Scientist: The target is a 4-oxalocrotonate tautomerase domain-containing protein from Patulibacter: MPILHVRALPTHDPTDVRSVVEGLCEDVAAATGIALAEISVTWTWLAAGHYATGGTAGAAQAEDEHPILVDVLVADRHPQERIERLLLAVADGLGRRTEVTRENVVVTAVPVRSGHVLGRGRIERW

The starting antibody Fv, numbered sequentially along each chain, heavy (HC) and light (LC), is: VH: EVKLEESGGGLVQPGGSMKLSCAASGFKFGETFMDWVRQSPEKGLEWVAEIQTKGLSYATNYAESVKGRFTISRDDSRSVVYLQMNNLKPEDTGIYYCTGKLLLYWGQGTTLTVSS VL: DIVLTQSPASLAVSLGQRATISCRASESLFDDNLSQLNWFQQKAGQPPKFLIYAAEILVSGVPARFSGSGSGTDFSLIIHPVEEDDTAVYFCQQSLSDVWTFGGGTKLEIK

Computed backbone of the complex, before any changes:
């Protein structure tokens, strides 16, 4: 862990999702020092009209109306400064790897308490 | 500005070999899947091969008609993609396009003629 | 391989009118909330140009007079109003499978 869940409307140009999700893993590792093997990213395309911002539903990513949404599940043992680097790395990574600007990305940290993750057959504690 | 410039086409006899090159600029080549697409009057547009990125272990896919004869490769340090074509057949004749970013980027093409 | 059948093979349309080009897939192209069907334009002596992806999404810089519709197996490219610059061959292409395929093309001519 961390685990990133990305939700997006279709972009104006095709997005190579496999390359983007792999690159985000690398970006987070580089920014935080968290081991690459601990980082997971999922990507979900939202159907046209299945996302509204400010009461307006859209068919595709707009420059400033339909941000990409990212929830980051992250262990609550990290210092605040590392969490901030993580969030910035996600927004910057999406901005470099897609046509969506970093300002049109919303990243939310969701802290996870020790003992609330089952991974590789073990309850993870910190 | 995105540029893709193919080279290496020409006339070759059946059973011969040819290597195509494509020089890329104006985009993040190392983060981009690259493809070859060919075109002929008889078969129209035909996807030939794909090569993925370093992070995906440079995985490749091929059209069945070229499998075992063609090899796609890339050099990320020089931003070049290659197509090695062996045991060429008359049906391989056509214009070969270098493409990138899921067919968003296209070069002008290089012509291969396989004639006995 | 997924077969894409375009109709008509050629089409002549008066300036300012509507052109409709059809593409039918041999199996459903719906996957991951999107239809994996793309449209390309090729003018004489030029490489293909990407127009529309995911059946209906205009690629950056493509004029709004181009639109796409359809889902599953039946798709349409619509050009309205048609301009002289639209003389070209139009291809559909599927990206659902690892082996991408193209339709046979539809030639559009302006009367």
């Amino acid at each position: 862990m961390p685990i990133l869940h990305v939700r997006a409307l279709p972009t104006h140009d095709p997005t190579d999702v496999r390359s983007v999700v792999e690159g985000l893993c690398e970006d987070v590792a580089a920014a935080t020092g968290i081991a690459l093997a601990e980082i997971s990213v999922t990507w979900t395309w939202l159907a046209a009209g299945h996302y509204a911002t400010g009461g307006t539903a859209g068919a595709a990513q707009a420059e400033d109306e339909h941000p990409i949404l990212v929830d980051v599940l992250v262990a609550d043992r990290h210092p605040q400064e590392r969490i901030e680097r993580l969030l910035l790395a996600v927004a910057d990574g999406l901005g470099r790897r897609t046509e969506v600007t970093r300002e049109n990305v919303v990243v939310t940290a969701v802290p996870v308490r020790s003992g609330h993750v089952l991974g590789r057959g073990r309850i993870e504690r910190w | 500005e995105v540029k893709l410039e193919e080279s290496g086409g020409g006339l070759v006899q059946p059973g011969g070999s040819m290597k195509l090159s494509c020089a890329a600029s104006g985009f993040k080549f190392g983060e981009t899947f690259m493809d070859w697409v060919r075109q002929s009057p008889e078969k129209g547009l035909e996807w030939v091969a794909e090569i993925q990125t370093k992070g995906l272990s440079y995985a490749t896919n091929y059209a069945e008609s070229v499998k075992g004869r063609f090899t796609i490769s890339r050099d990320d340090s020089r931003s070049v993609v290659y197509l090695q074509m062996n045991n060429l057949k008359p049906e391989d004749t056509g214009i070969y396009y270098c493409t990138g970013k899921l067919l968003l980027y296209w070069g002008q093409g290089t012509t291969l003629t396989v004639s006995s | 391989d997924i077969v894409l059948t375009q109709s008509p093979a050629s089409l002549a349309v008066s300036l300012g009118q509507r052109a409709t080009i059809s593409c039918r897939a041999s199996e459903s192209l719906f996957d991951d909330n999107l239809s994996q069907l793309n449209w390309f334009q090729q003018k004489a002596g030029q490489p293909p140009k990407f127009l529309i992806y995911a059946a209906e999404i205009l690629v950056s810089g493509v004029p709004a007079r181009f639109s796409g519709s359809g889902s599953g197996t039946d798709f349409s490219l619509i050009i309205h109003p048609v301009e002289e610059d639209d003389t070209a061959v139009y291809f559909c292409q599927q990206s659902l499978s690892d082996v991408w395929t193209f339709g046979g093309g539809t030639k559009l001519e302006i009367k």

Colleague: All structures and binding effects here are computed predictions, not measurements.

Scientist: The first mutant has L to Y at HC position 102, in CDR-H3, and V to Q at LC 59, in CDR-L2. The leucine rests on target P14 and D16; the valine grazes target H12 and D13. Tell me if this compromises binding.

Colleague: Yes, predicted binding is badly compromised, so the starting design remains the parent sequence. No reliable pose emerges. Tyrosine may be too bulky there, but either change could be responsible.

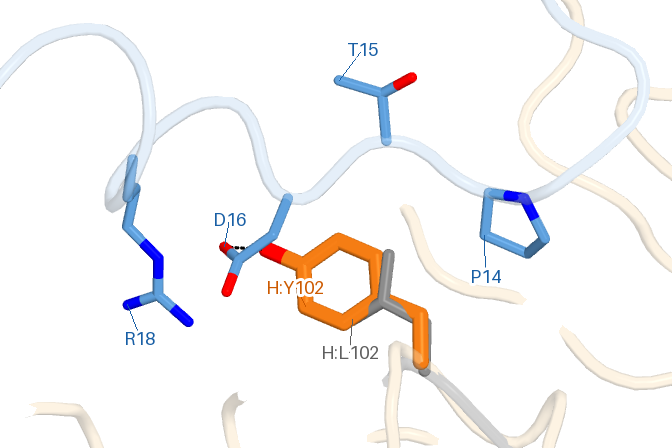
L to Y at HC 102, old side chain gray and new orange, with target P14, D16 and R18 in blue. Throughout, dashed lines are the polar contacts of just the one model drawn; the text follows the consensus of the predictions, so the two can differ.

Scientist: Take L to R at HC 102, with S to Y at LC 60, whose CDR-L2 serine hydrogen-bonds to target D13. How would you characterise the impact on the bound state?

Colleague: It's greatly destabilised in the model, with no convincing arrangement. Losing a nonpolar contact and a small hydrogen-bonding side chain could both hurt.

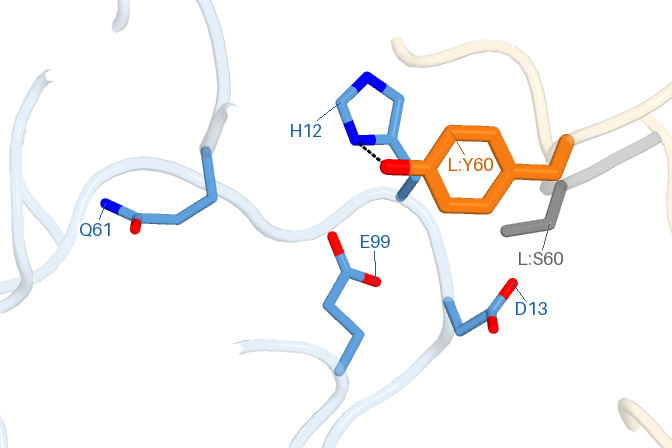
S to Y at LC 60, with target H12 and D13.

Scientist: HC Q52, in CDR-H2, brushes target R18, and LC N33, in CDR-L1, hydrogen-bonds to target W45's backbone. Any binding benefit from changing them to Y and L, respectively?

Colleague: None. The pair is a major predicted liability, and the pose is uncertain. Leucine's side chain cannot hydrogen-bond, which may contribute.

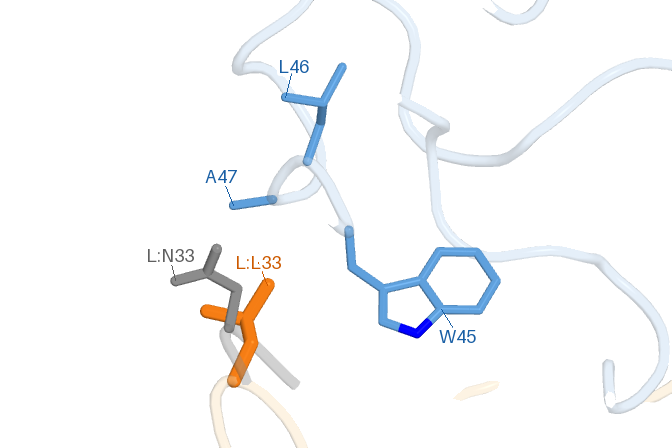
N to L at LC 33, with target W45, L46 and A47.

Scientist: Next is F to R at HC 33, in CDR-H1, and D to N at LC 32, in CDR-L1. The phenylalanine lies against target D16 and R18; the aspartate skims target W45. Is binding compromised?

Colleague: No, it's predicted to strengthen, and this becomes the parent sequence. LC N32 sits against target W45 and hydrogen-bonds to the backbone of W43 and W45, while HC R33 hardly reaches target D16. An amide can donate hydrogen bonds where aspartate cannot, a plausible explanation, though neither change is isolated.

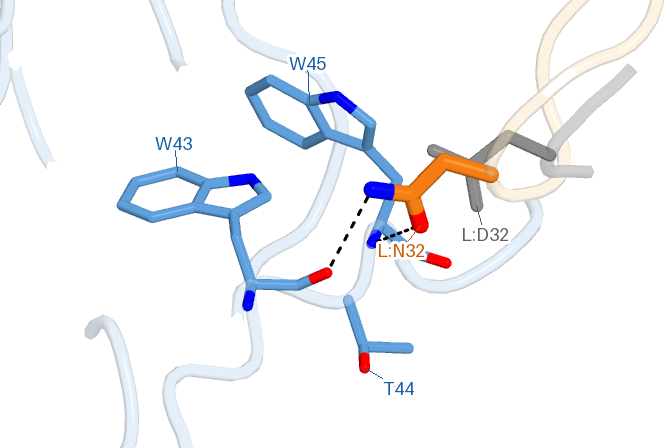
D to N at LC 32, with target W43, T44 and W45.

Scientist: How does the bound state respond to R to L at HC 33 and L to Q at HC 102? That leucine now contacts target P14, T15 and D16.

Colleague: It's predicted to be much less stable. HC L33 still grazes target D16, and HC Q102 keeps P14 and D16 but loses T15. Polar glutamine may suit the proline ring less well.

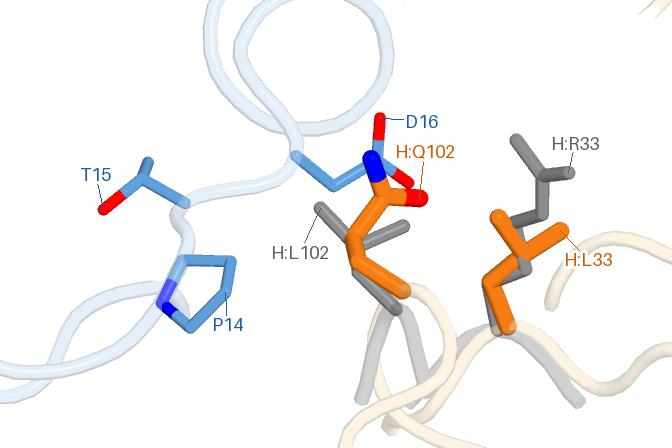
L to Q at HC 102 and R to L at HC 33, with target P14, T15 and D16.

Scientist: Any benefit from the same HC 33 change with N to K at LC 33, the partner of target W45's backbone?

Colleague: None; predicted binding is far worse, with no dependable pose. Long, charged lysine may be unable to reproduce asparagine's hydrogen bond.

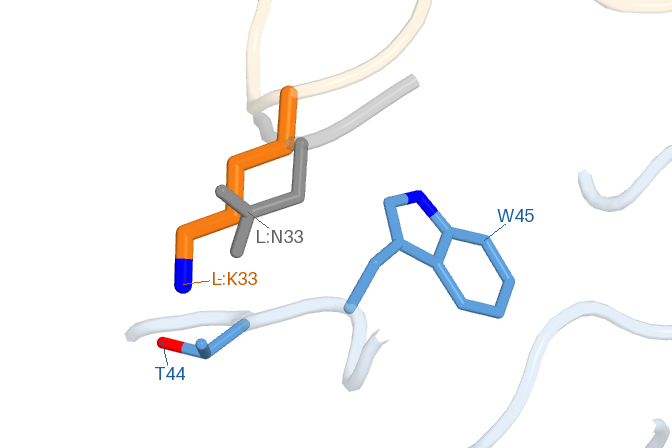
N to K at LC 33, with target T44 and W45.

Scientist: Consider L to A at HC 104, in CDR-H3, and Y to F at LC framework position 53. Both old residues touch target P14, the leucine also D13. Does binding suffer?

Colleague: Yes, it's predicted to weaken. HC A104 keeps only target P14, LC F53 shifts to target T11, and LC S60 loses a hydrogen bond to target D13. Trimming these side chains may loosen the fit around that loop.

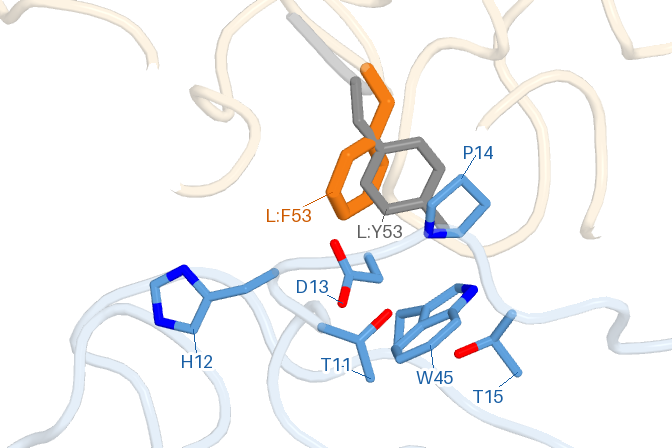
Y to F at LC 53, with target T11, H12, D13 and P14.

Scientist: HC K28, in CDR-H1, skims target G95 and R96, while LC L34, in CDR-L1, leans on target W45. What do changes to L and N, respectively, do to the bound state?

Colleague: They sharply destabilise it in the model, leaving the pose unresolved. Losing leucine's nonpolar contact with tryptophan is one possible cause.

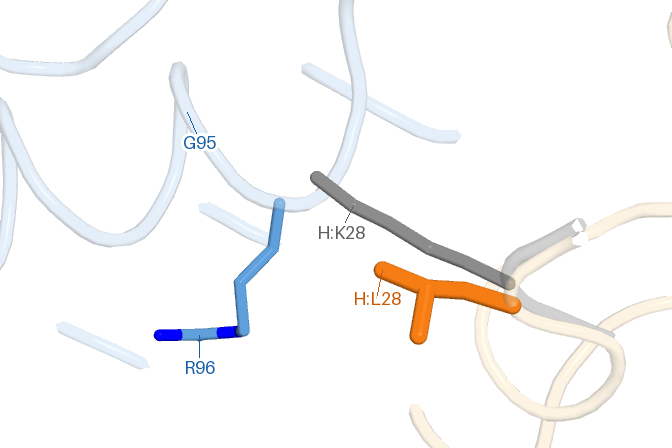
K to L at HC 28, overlaid on the parent's pose, with target G95 and R96.

Scientist: Any benefit from N to M at LC 32 and V to R at LC 59? The asparagine holds target W43 and W45; the valine grazes target H12 and D13.

Colleague: No, a large predicted loss, without a trustworthy pose. Methionine cannot replace the amide's hydrogen bonds, which may matter.

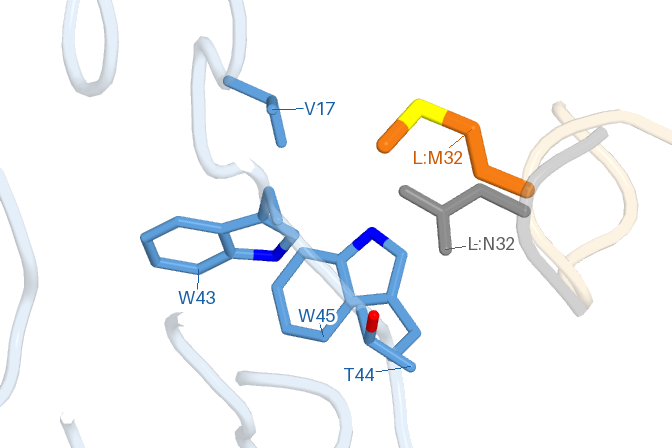
N to M at LC 32, with target W43, T44 and W45.

Scientist: Now E to Y at HC 31, in CDR-H1, and G to V at HC 55, in CDR-H2. The glutamate forms a salt bridge with target R96; the glycine scarcely meets target E26. Tell me if this compromises binding.

Colleague: It doesn't; predicted binding strengthens, and both changes join the parent sequence. HC Y31 lies against target R96 and R97, and HC V55 against target G23 and E26. Both plausibly cover more helical surface, with valine using the room beside the target's glycine.

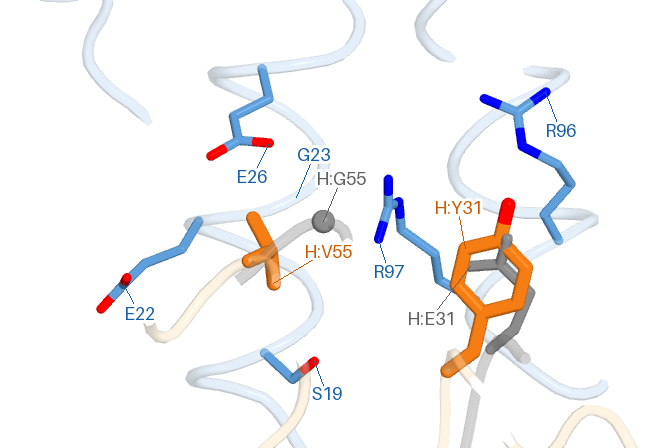
E to Y at HC 31 and G to V at HC 55, with target G23, E26, R96 and R97.

Scientist: HC L56, in CDR-H2, contacts target R18, S19 and E22. How does the bound state fare with D there, plus N to K at backbone-binding LC 32?

Colleague: It's heavily destabilised in the prediction. HC D56 forms a salt bridge with target R18 but approaches negatively charged E22. LC K32 only brushes target W45, and LC N33 loses its hydrogen bond too. Repulsion and lost bonds probably outweigh the gains.

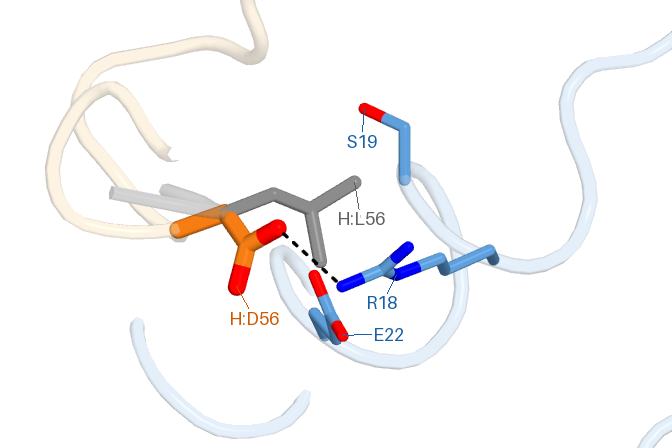
L to D at HC 56, with target R18, S19 and E22.

Scientist: Any benefit from Y to K at HC 31 and L to F at LC 34? The tyrosine meets target R96 and R97, the leucine target P10 and W45.

Colleague: None. It's a serious predicted liability. LC F34 keeps both contacts, while HC K31 puts positive charge beside the two arginines, making repulsion the likelier cause.

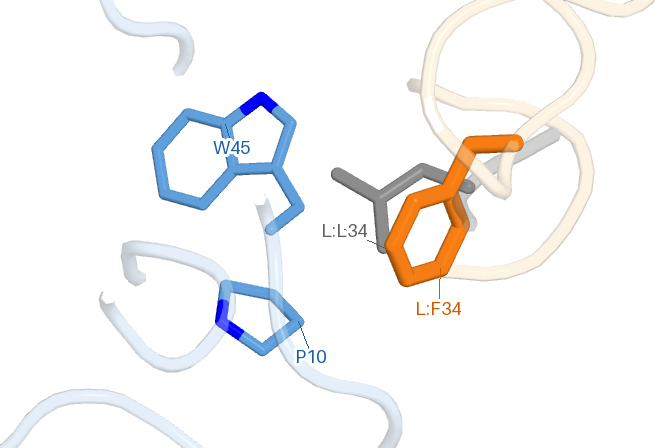
L to F at LC 34, with target P10 and W45.

Scientist: Take L to N at HC 102, which touches target P14 and D16, and N to F at LC 33, bonded to target W45. Is binding compromised?

Colleague: Severely, the model suggests, and no clear pose appears. Each change may remove the chemistry its spot prefers: nonpolar at the first, hydrogen-bonding at the second.

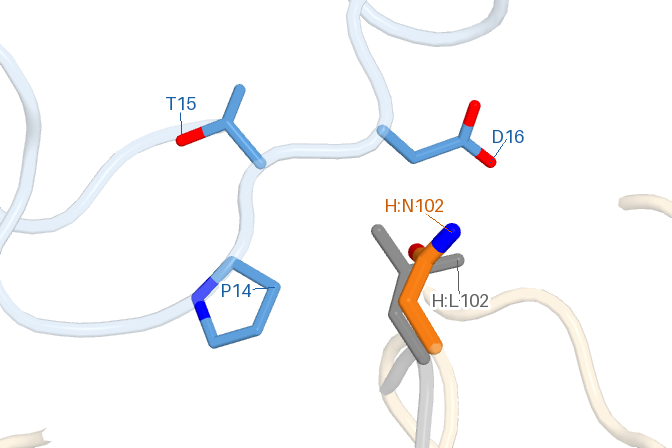
L to N at HC 102, with target P14, T15 and D16.

Scientist: How would you characterise R to N at HC 33, which grazes target D16, with N to S at LC 32, which holds target W43 and W45?

Colleague: The modelled complex is far less stable. HC N33 gains a hydrogen bond to target D16, but HC Q52 loses its own, and LC S32 barely reaches target W45. Serine is probably too short to bridge that backbone.

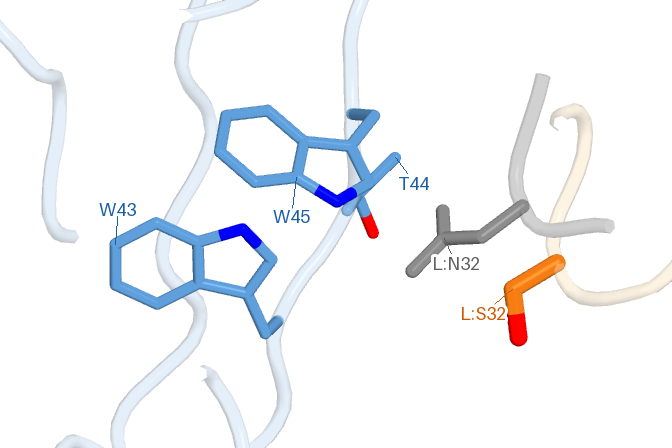
N to S at LC 32, with target W43, T44 and W45.

Scientist: Any benefit from R to H at HC 33 instead, with V to G at HC 55, where valine covers target G23 and E26?

Colleague: No, predicted binding weakens. HC H33 takes over the bond to target D16 from HC Q52, while HC G55 just skims target E26 and HC L56 leaves target R18. Reduced helix contact may explain it.

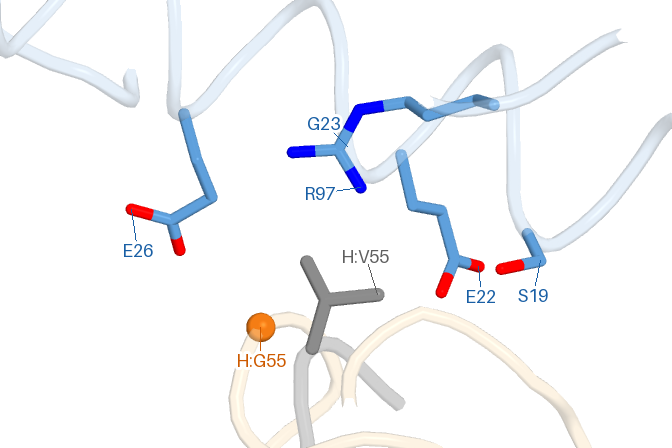
V to G at HC 55, with target E22, G23 and E26.

Scientist: Consider T to I at HC 53, in CDR-H2, and L to Y at LC 96, in CDR-L3. The threonine hydrogen-bonds to target S19; the leucine has no lasting target contact. Does this compromise binding?

Colleague: No, it's predicted to strengthen it, and both are kept. HC I53 rests on target S19, LC Y96 still makes no steady contact, and LC Y53 gains hydrogen bonds to target T11. Those bonds also appear in weaker mutants, so the contacts don't clearly explain the gain.

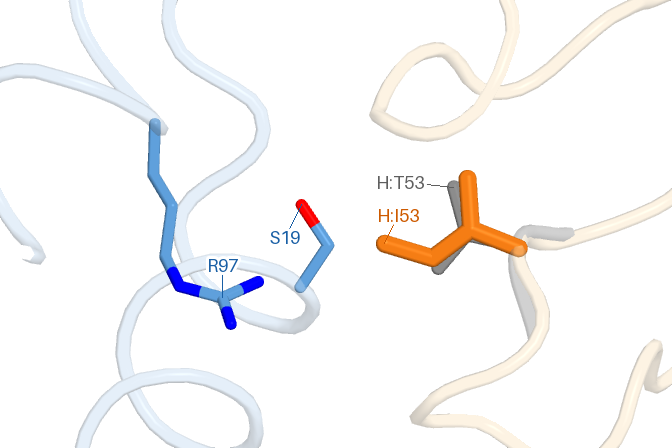
T to I at HC 53, with target S19 and R97.

Scientist: Which design is best overall?

Colleague: This one, carrying HC Y31, R33, I53 and V55 with LC N32 and Y96. Its interface is confidently modelled, and its predicted binding is far better than at the start: VH: EVKLEESGGGLVQPGGSMKLSCAASGFKFGYTRMDWVRQSPEKGLEWVAEIQIKVLSYATNYAESVKGRFTISRDDSRSVVYLQMNNLKPEDTGIYYCTGKLLLYWGQGTTLTVSS VL: DIVLTQSPASLAVSLGQRATISCRASESLFDNNLSQLNWFQQKAGQPPKFLIYAAEILVSGVPARFSGSGSGTDFSLIIHPVEEDDTAVYFCQQSYSDVWTFGGGTKLEIK

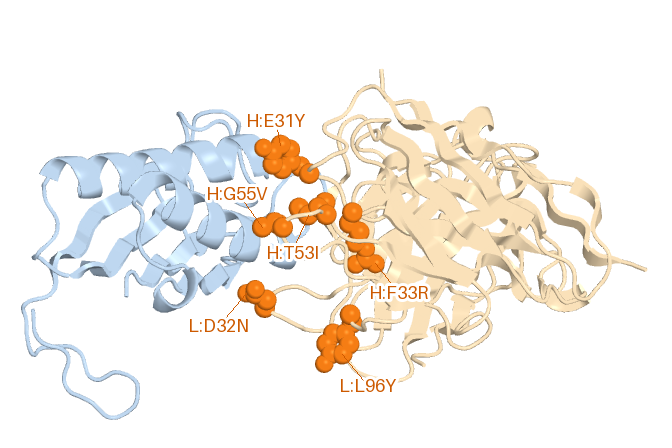
The final complex, target pale blue and binder pale orange, with changed side chains as orange spheres.

Scientist: So what does this target want from a binder?

Colleague: Along the target's W43 to W45 strand, the predictions favor asparagines at LC 32 and 33 for backbone hydrogen bonds, with leucine at LC 34. The target's P10 to D16 loop suits leucines at HC 102 and 104, nonpolar LC F50 and I57, and hydrogen bonds from LC Y53, LC S60 and HC Q52. Its helices suit nonpolar side chains at HC 53, 55 and 56, and tyrosine at HC 31 against the arginines.

The predictions discourage positive charge at HC 31, negative charge at HC 56, and replacing HC L102 or either of those LC asparagines. Since every change comes paired with another, each single-position preference remains an inference.